User: How can an antibody grip a largely helical surface where acidic and basic side chains crowd around small hydrophobic patches? The target is a MarR family DNA-binding transcriptional regulator from Alphaproteobacteria.

Target sequence: MKTGLRRRQKGERATSMMDNALRDSPPPDATGFDPHDWPFFWMTQAVGRYLQRLETALKRVELDVSRWRVLMCLKDGQATSVSEIAELAIVKLPTMTKIVQRMQADGLVTCEARASDGRVTEVSLTERGLAARQEAWTIANKLYVQAFRTIAADDKQRLNRLMESIFNNLSEW

Starting Fv: VH: QVQLKQSGPGLVQPSQSLSITCTVSGFSLTDSSIHWVRQSPGKGLEWLGVIWLEGDTDYNTPFTSRLSINKDNSKSQVFFKMNSLQSNDTAIYYCARYAGRFGRPLKYWGQGTLVTVSA VL: DILLTQSPVILSVSPGERVSFSCRASQSIIILLHWYQQRTNGSPRLLIKYAKELADGIPSRFSGSGSGTDFTLSINSVESEDIADYYCQQSNDIPFTFGAGTKLELK

The predicted pose of the binder on its target:
Amino acid sequence: MKTGLRRRQKGERATSMMDNALRDSPPPDATGFDPHDWPFFWMTQAVGRYLQRLETALKRVELDVSRWRVLMCLKDGQATSVSEIAELAIVKLPTMTKIVQRMQADGLVTCEARASDGRVTEVSLTERGLAARQEAWTIANKLYVQAFRTIAADDKQRLNRLMESIFNNLSEW
Amino acid sequence: QVQLKQSGPGLVQPSQSLSITCTVSGFSLTDSSIHWVRQSPGKGLEWLGVIWLEGDTDYNTPFTSRLSINKDNSKSQVFFKMNSLQSNDTAIYYCARYAGRFGRPLKYWGQGTLVTVSA
Amino acid sequence: DILLTQSPVILSVSPGERVSFSCRASQSIIILLHWYQQRTNGSPRLLIKYAKELADGIPSRFSGSGSGTDFTLSINSVESEDIADYYCQQSNDIPFTFGAGTKLELK
């Protein structure tokens, strides 16, 4: 019943300053590794389940996760480049271009060449796109409330800080 | 062609249960959600609930304790059941489906089932 | 719950006149407002979706306008077949809600 399962052996943690510095080191090999102790396991599992449930629920309003991500990246009354949307949604540019073209055909967005640089395609929400974003938001918010129903506000804030720190630490890879 | 056809008893005694079956054609219940709306002289058009394409339900708050919506996708049937009817539950009950892409407007309606709760 | 207030309760007009129906929402619903026609003994018939879009098969004399909280349905030249009750409905939040309706009659 020890909460600090990353603590390992007798005498390792509190008997010296060198032992304390080594407590948080990664294990030396895969022997005895338990995936449940690895935060990336839970990040992957939680995000995976979230996206699966979101995809199913977005069908209620004839959307999918791809379209939802684009709708959430766009701001009212502002244009955003396809490349910026692709970066925010973590999707390759050719794939994002196809998604945006489908959304334009469905009347959710408009695409225009940027006046200052015709090679840049800018994307803006239509009124129909604003409505679709609201419908998707209602679904996403309901799922968010369910996911966090037992989690205190302070813990959510801490989660945000930890995730941002991990994201920034990986920027130098 | 999209059709919604309703069946069920029209006269119900107080405190009894109402059961209506909505049989759909021209589309699959795995691809569409079915909403239930009633119309009464006292409250007009009133949204009662929905069974979503994946099978989950949402009910309007006053009905959560006595309304149950289920479906059988293979038979193209949606089952509406409401318990403990009283005289103010006298209404025309409709099942309805959305118009399709990008919206929630109720385009396809059943013919309605007049339900009278007798004294 | 989002309240939709329709006005007036009754519209009496002559054939060929222009008529307008008002619907006001208790909070912004963007363009998530839809208009229905209901003739005597009929089911509701979708006229306008998303505040402004004419539904398939609806005559072009019908039009819709508005966004946010104030919405209008118009018939630019009323015909005898347009005698019906007219309802607005919002799809912004569950529970969906309807207005109380406006009755159109010819004089």
């Amino acid at each position: 019943m020890k909460t600090g399962l990353r603590r390992r052996q007798k005498g390792e943690r509190a008997t010296s300053m060198m032992d304390n510095a080594l407590r948080d080191s990664p294990p030396p090999d895969a022997t005895g590794f338990d995936p449940h102790d690895w935060p990336f396991f839970w990040m992957t599992q939680a995000v995976g389940r979230y996206l699966q449930r979101l995809e199913t629920a977005l069908k209620r309003v004839e959307l999918d996760v791809s379209r939802w991500r684009v709708l959430m990246c766009l701001k009212d009354g502002q244009a955003t480049s396809v490349s910026e949307i692709a970066e925010l949604a973590i999707v390759k540019l050719p794939t994002m271009t196809k998604i945006v073209q489908r959304m334009q055909a469905d009347g959710l967005v408009t695409c225009e060449a940027r006046a200052s640089d015709g090679r840049v395609t800018e994307v803006s929400l239509t009124e129909r796109g604003l409505a679709a974003r609201q419908e998707a938001w209602t679904i996403a918010n309901k799922l968010y409330v369910q996911a966090f129903r037992t989690i205190a506000a302070d813990d959510k804030q801490r989660l945000n800080r930890l995730m941002e720190s991990i994201f920034n630490n990986l920027s130098e890879w | 062609q999209v059709q919604l056809k309703q069946s069920g008893p029209g006269l119900v005694q107080p405190s009894q249960s109402l059961s209506i079956t909505c049989t759909v054609s021209g589309f699959s219940l795995t691809d569409s959600s079915i909403h239930w709306v009633r119309q009464s002289p006292g409250k007009g058009l009133e949204w009662l609930g929905v069974i979503w394409l994946e099978g989950d339900t949402d009910y309007n708050t006053p009905f959560t304790s006595r309304l149950s919506i289920n479906k059988d996708n293979s038979k193209s049937q949606v089952f509406f059941k409401m318990n403990s009817l009283q005289s103010n539950d006298t209404a025309i009950y409709y099942c309805a489906r959305y118009a399709g892409r990008f919206g929630r407007p109720l385009k396809y309606w059943g013919q309605g089932t007049l339900v009278t709760v007798s004294a | 719950d989002i309240l939709l207030t329709q006005s007036p309760v009754i519209l009496s007009v002559s054939p060929g006149e222009r008529v307008s129906f008002s619907c006001r929402a208790s909070q912004s619903i963007i363009i998530l407002l839809h208009w229905y026609q209901q003739r005597t003994n009929g089911s509701p018939r979708l006229l306008i979706k998303y505040a402004k879009e004419l539904a398939d098969g609806i005559p072009s004399r019908f039009s819709g306008s508005g966004s946010g909280t104030d919405f209008t349905l118009s018939i630019n030249s009323v015909e005898s077949e347009d005698i019906a009750d007219y309802y607005c409905q919002q799809s912004n939040d569950i529970p969906f809600t309807f207005g109380a309706g406006t009755k159109l009659e010819l004089k």

Reply: It must cover the greasy surface while finding partners for the charges it buries. All structures and outcomes here are computed from modelled interfaces, not measured. Numbering is sequential along each chain; binder residues carry HC or LC, and unprefixed residues are the target's.

User: What does HC G100→H/LC I31→Y/LC N92→Q do?

Reply: Predicted affinity is far lower. In the parent sequence, HC G100 grazes E62, LC I31 rests on E127 and A131, and LC N92 meets Q134. Each replacement is larger, so crowding is possible, but no reliable pose emerges.

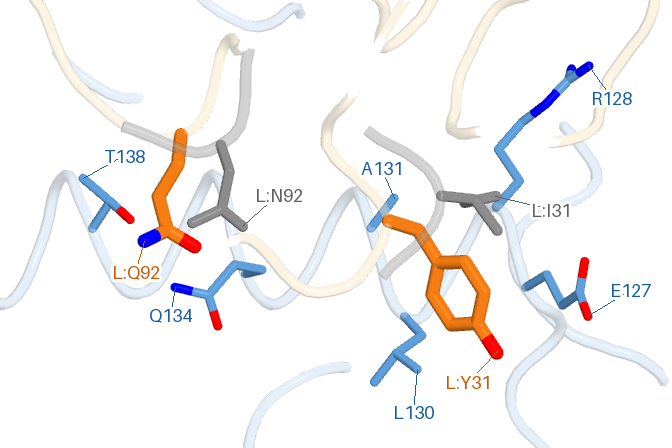
LC I31→Y/LC N92→Q near target E127, A131 and Q134, with old side chains gray, new ones orange and target residues blue. Only one of the repeated predictions is pictured each time, with dashes for its possible hydrogen bonds; the text goes by what most predictions agree on, which may be fewer bonds.

User: And HC R104→H/LC I31→N/LC E53→Q?

Reply: This design is predicted to bind much worse, and its placement is uncertain. Glutamine cannot keep LC E53's salt bridge to R128, and the other mutations alter side chains lying against V61, E127 and A131.

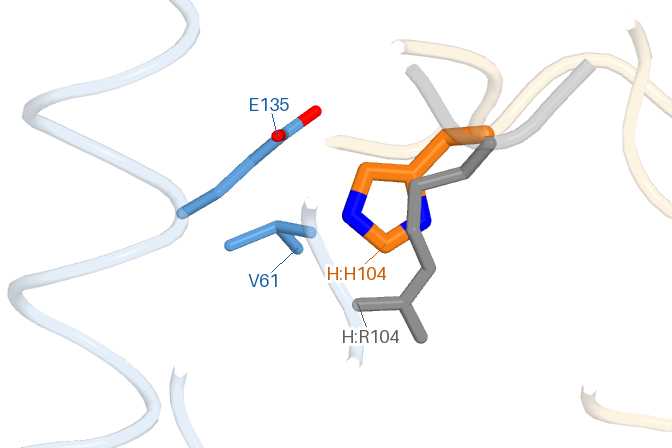
HC R104→H beside target V61 and E135.

User: What about HC F102→I/LC I31→K/LC S91→Y?

Reply: The modelled interface deteriorates sharply. HC F102 normally nestles against L63, D106 and L108. A β-branched isoleucine may fit poorly there, but without a dependable pose the added lysine and tyrosine are equally suspect.

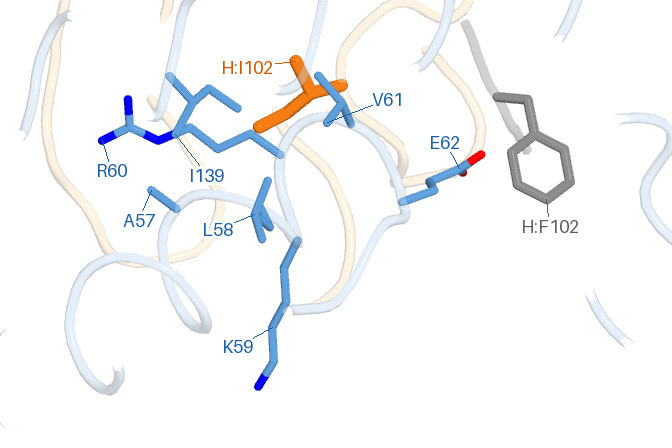
HC F102→I, laid onto the parent pose, near target V61 and E62.

User: How does HC W52→V/HC D58→P/LC D93→E fare?

Reply: Predicted affinity falls steeply, with no settled pose. Valine lacks the broad ring that HC W52 lays against R60, and proline cannot replace HC D58's salt bridge to K142.

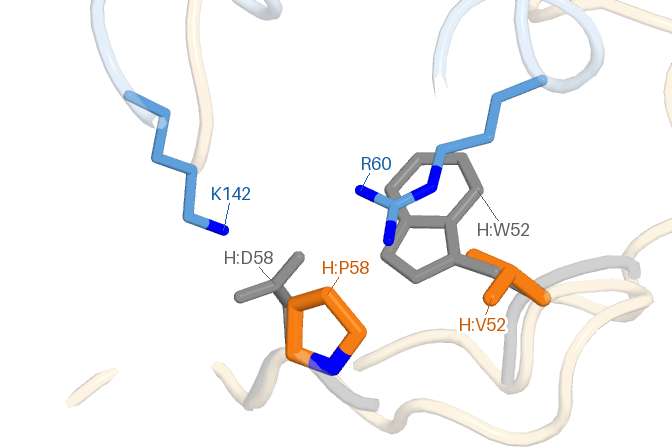
HC W52→V/HC D58→P, laid onto the parent pose, with target R60 and K142.

User: What happens with HC F102→L/LC L32→S/LC S91→T?

Reply: The modelled interface improves, and this becomes the parent sequence. HC L102 keeps the phenylalanine's contacts and adds packing on E62 and a backbone hydrogen bond to R128. LC S32 gives up leucine's packing on A131, Q134 and E135, while LC T91 just reaches E135 and LC Y50 now hydrogen-bonds to it. Polar surroundings may suit that carboxylate, though no mutation is tested alone.

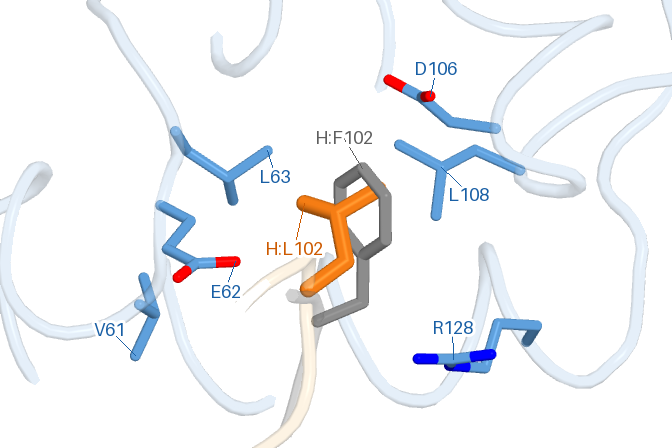
HC F102→L among target E62, L63, D106, L108 and R128.

User: And HC G103→N/LC I31→P/LC D93→G?

Reply: It is predicted to bind worse. LC P31 keeps isoleucine's contact with E127 but loses R128. HC R104 gains a salt bridge to E62, yet HC CDR2 lets go of T56, K59 and K142.

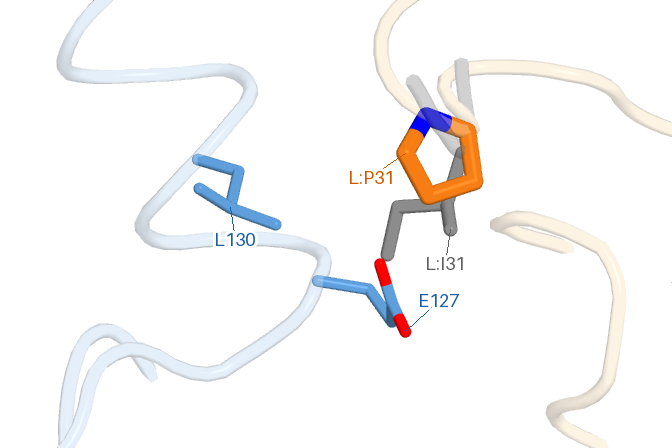
LC I31→P near target E127 and L130, with the old binder laid onto the new pose.

User: What of HC G100→D/HC R101→Y/LC Y50→I?

Reply: Predicted affinity is lower. LC I50 lacks tyrosine's hydroxyl for E135 and hardly reaches R128. HC Y101 lies against R128, but HC positions 101 and 102 both lose backbone hydrogen bonds to E62, which the new aspartate may also repel.

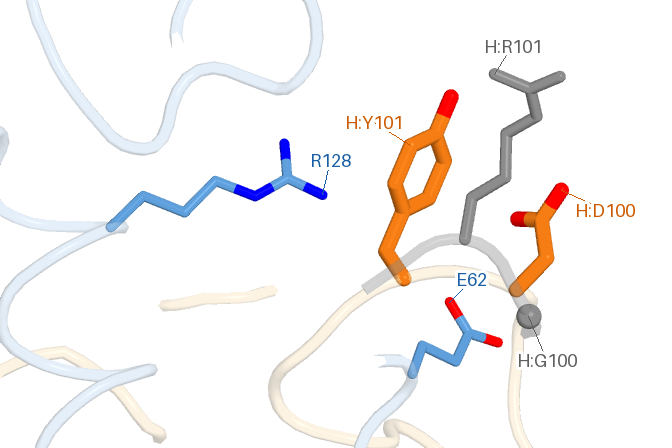
HC G100→D/HC R101→Y with target E62 and R128.

User: How about HC E54→Q/LC I30→L/LC Y50→D?

Reply: The modelled interface deteriorates badly, leaving no trustworthy pose. HC Q54 lacks the charge that pairs with R60, and LC D50 puts an acid where tyrosine bonds to E135, a likely repulsion.

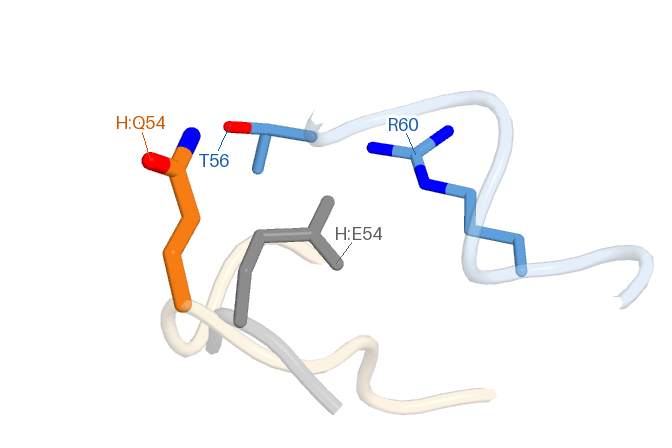
HC E54→Q, laid onto the parent pose, with target T56 and R60.

User: What does HC S33→N/HC R104→F/LC D93→G give?

Reply: This design is predicted to bind better and becomes the parent sequence. HC N33 hydrogen-bonds to the backbone of R60, which serine does not reach. HC F104 keeps arginine's contacts with V61 and E135 and adds I139, plausibly a better match for that partly hydrophobic patch. LC I94 settles against T138, while HC R101 loses its backbone bond to E62.

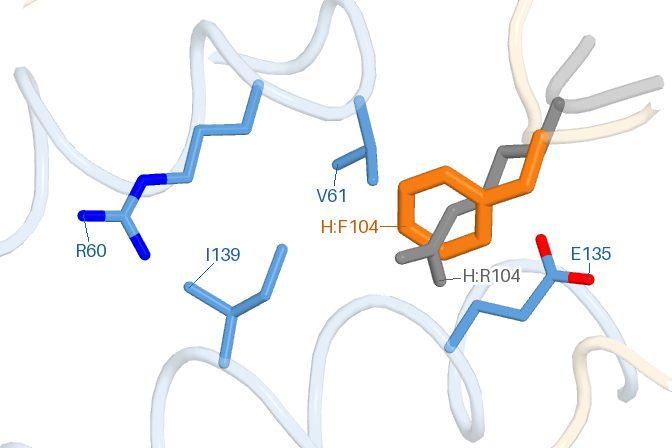
HC R104→F with target R60, V61, E135 and I139.

User: And HC N33→T/HC D56→S/HC D58→T?

Reply: Predicted affinity is much lower. The bond to R60's backbone disappears, HC S56 offers R60 a hydrogen bond in place of a salt bridge, and HC T58 loses K142. Short neutral side chains seem poor partners for these basic residues.

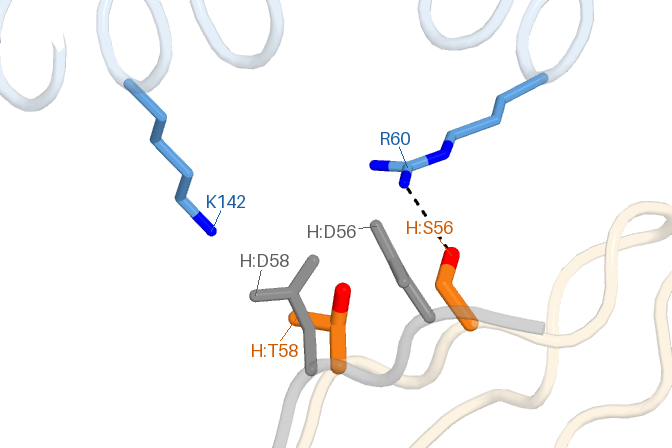
HC D56→S/HC D58→T with target R60 and K142.

User: What about HC F104→Y/LC I30→R/LC Y50→T?

Reply: It is predicted to bind far worse, with no convincing pose. Threonine is probably too short to cover R128, A131 and E135 as LC Y50 does, and LC R30 brings charge to where isoleucine meets L130, A131 and Q134.

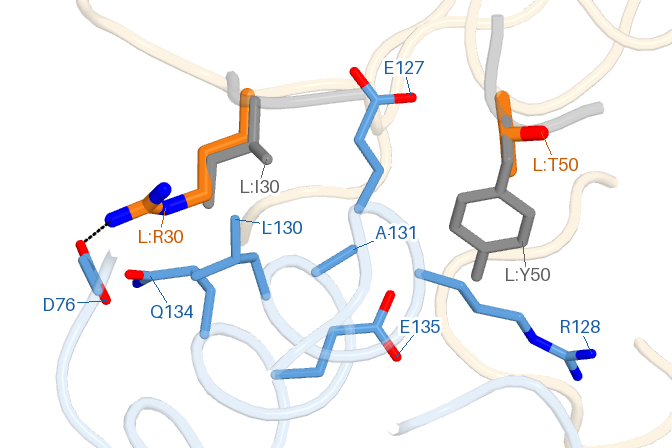
LC I30→R/LC Y50→T near target R128, L130, A131 and E135.

User: How does HC Y98→H/HC L102→E/LC I30→Q compare?

Reply: Predicted affinity is about the same, so the parent sequence stays. The pose shifts: HC E102 abandons the leucine's site, and LC Q30 retains only Q134. New bonds to E135 from the backbones of HC G103 and HC F104 may compensate.

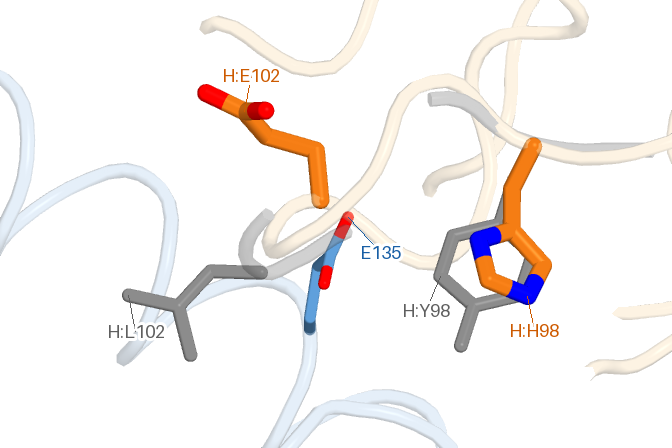
HC Y98→H/HC L102→E with target E135, the old binder laid onto the new pose.

User: And HC W52→Q/HC Y98→N/LC Y50→W?

Reply: The modelled interface deteriorates greatly, and no firm pose remains. HC Q52 removes the ring against R60, while LC W50 is bulkier than tyrosine and lacks its hydroxyl for E135. Either could matter.

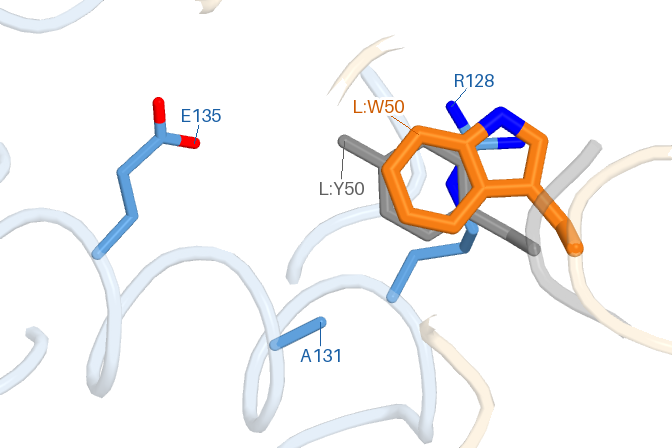
LC Y50→W with target R128, A131 and E135.

User: What happens with HC F104→Y/LC I30→Y/LC N92→S?

Reply: The design is predicted to bind about as well, and is not carried forward. Both tyrosines keep their predecessors' contacts, and LC S92 preserves a backbone hydrogen bond to T138. Since HC Y104 is tolerated here, its earlier setback more likely comes from the accompanying LC mutations.

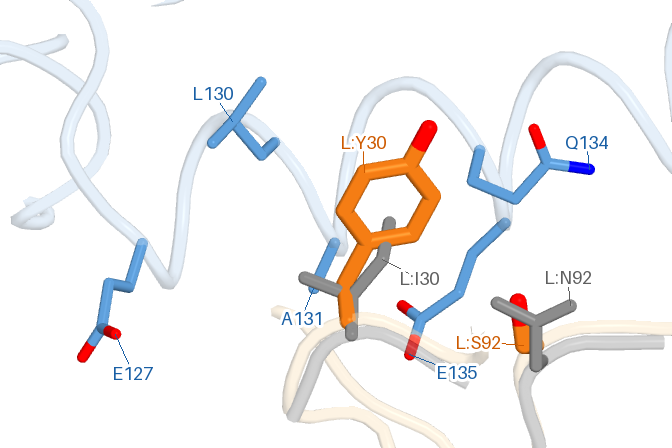
LC I30→Y/LC N92→S near target L130, A131 and Q134.

User: What of HC W52→Y/HC D58→E/LC I30→G?

Reply: Predicted affinity is lower. HC Y52 still covers R60 and HC E58 still pairs with K142, but LC G30 has no side chain for L130, A131 and Q134. LC S32 and LC T91 also lose the hydrogen bonds they make to E135 in the parent sequence, suggesting a loosened light chain.

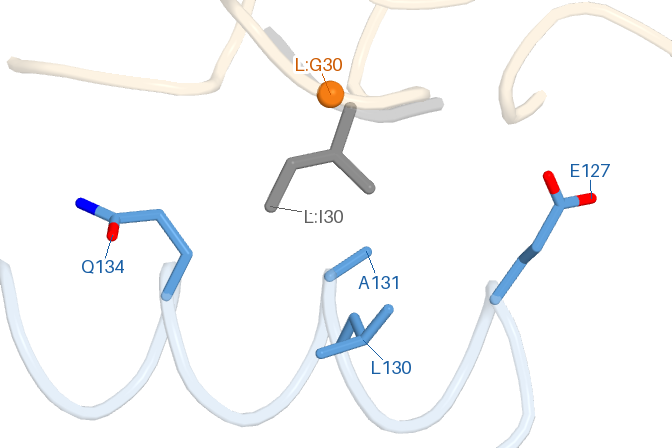
LC I30→G with target L130, A131 and Q134.

User: And HC D58→E/HC F104→L/LC Y50→K?

Reply: The modelled interface deteriorates. The K142 salt bridge survives, but HC L104 loses phenylalanine's reach to V61 and I139. LC K50 makes no lasting contact despite the nearby E135, which also loses its bonds to LC S32 and LC T91. Opposite charge alone appears insufficient here.

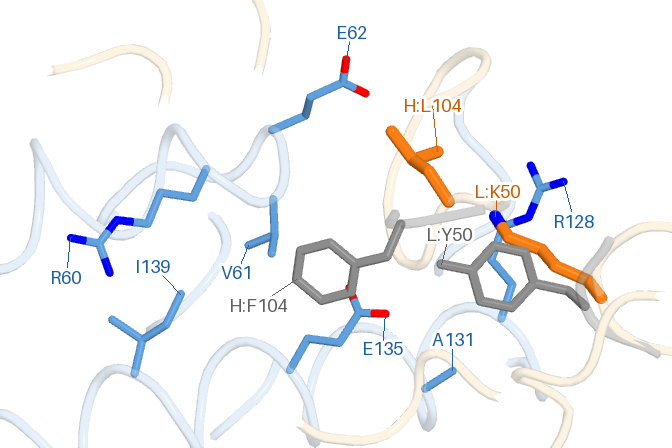
HC F104→L/LC Y50→K with target V61, R128, E135 and I139.

User: How about HC L53→F/HC D58→G/LC I31→S?

Reply: It is predicted to bind much worse, with its pose unresolved. Glycine cannot pair with K142, serine offers less surface to E127 and R128, and phenylalanine may crowd K59 and R60, where leucine fits.

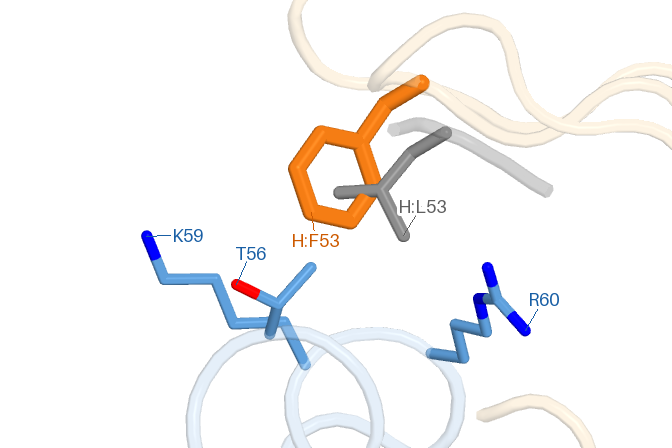
HC L53→F with target T56, K59 and R60.

User: Which design is best overall?

Reply: The one carrying HC S33→N/HC F102→L/HC R104→F/LC L32→S/LC S91→T/LC D93→G. Its predicted affinity is far higher than the starting Fv's, and its interface is modelled with confidence.

Final sequence: VH: QVQLKQSGPGLVQPSQSLSITCTVSGFSLTDSNIHWVRQSPGKGLEWLGVIWLEGDTDYNTPFTSRLSINKDNSKSQVFFKMNSLQSNDTAIYYCARYAGRLGFPLKYWGQGTLVTVSA VL: DILLTQSPVILSVSPGERVSFSCRASQSIIISLHWYQQRTNGSPRLLIKYAKELADGIPSRFSGSGSGTDFTLSINSVESEDIADYYCQQTNGIPFTFGAGTKLELK

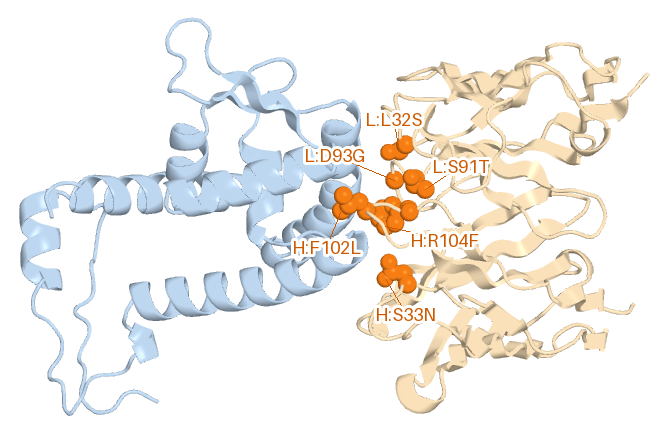
The final complex, with the target pale blue, the binder pale orange and changed side chains as orange spheres.

User: So what does this target want from a binder?

Reply: The predictions favor acids at HC 54 and 56 for R60 and at HC 58 for K142, with HC W52 and HC L53 against R60 and HC N33 bonding to its backbone. They favor an aromatic ring at HC 104 over V61 and I139, and leucine at HC 102 against L63 and L108, although a shifted pose tolerates glutamate.

On the light chain, they favor hydroxyls around E135 from LC Y50, LC S32 and LC T91, isoleucine at LC 31 against E127 and R128, and isoleucine or tyrosine at LC 30 over L130 and A131.

They argue against removing the HC CDR2 acids or replacing HC W52, LC I31 or LC Y50. Because mutations always come in groups, each single-position preference remains an inference.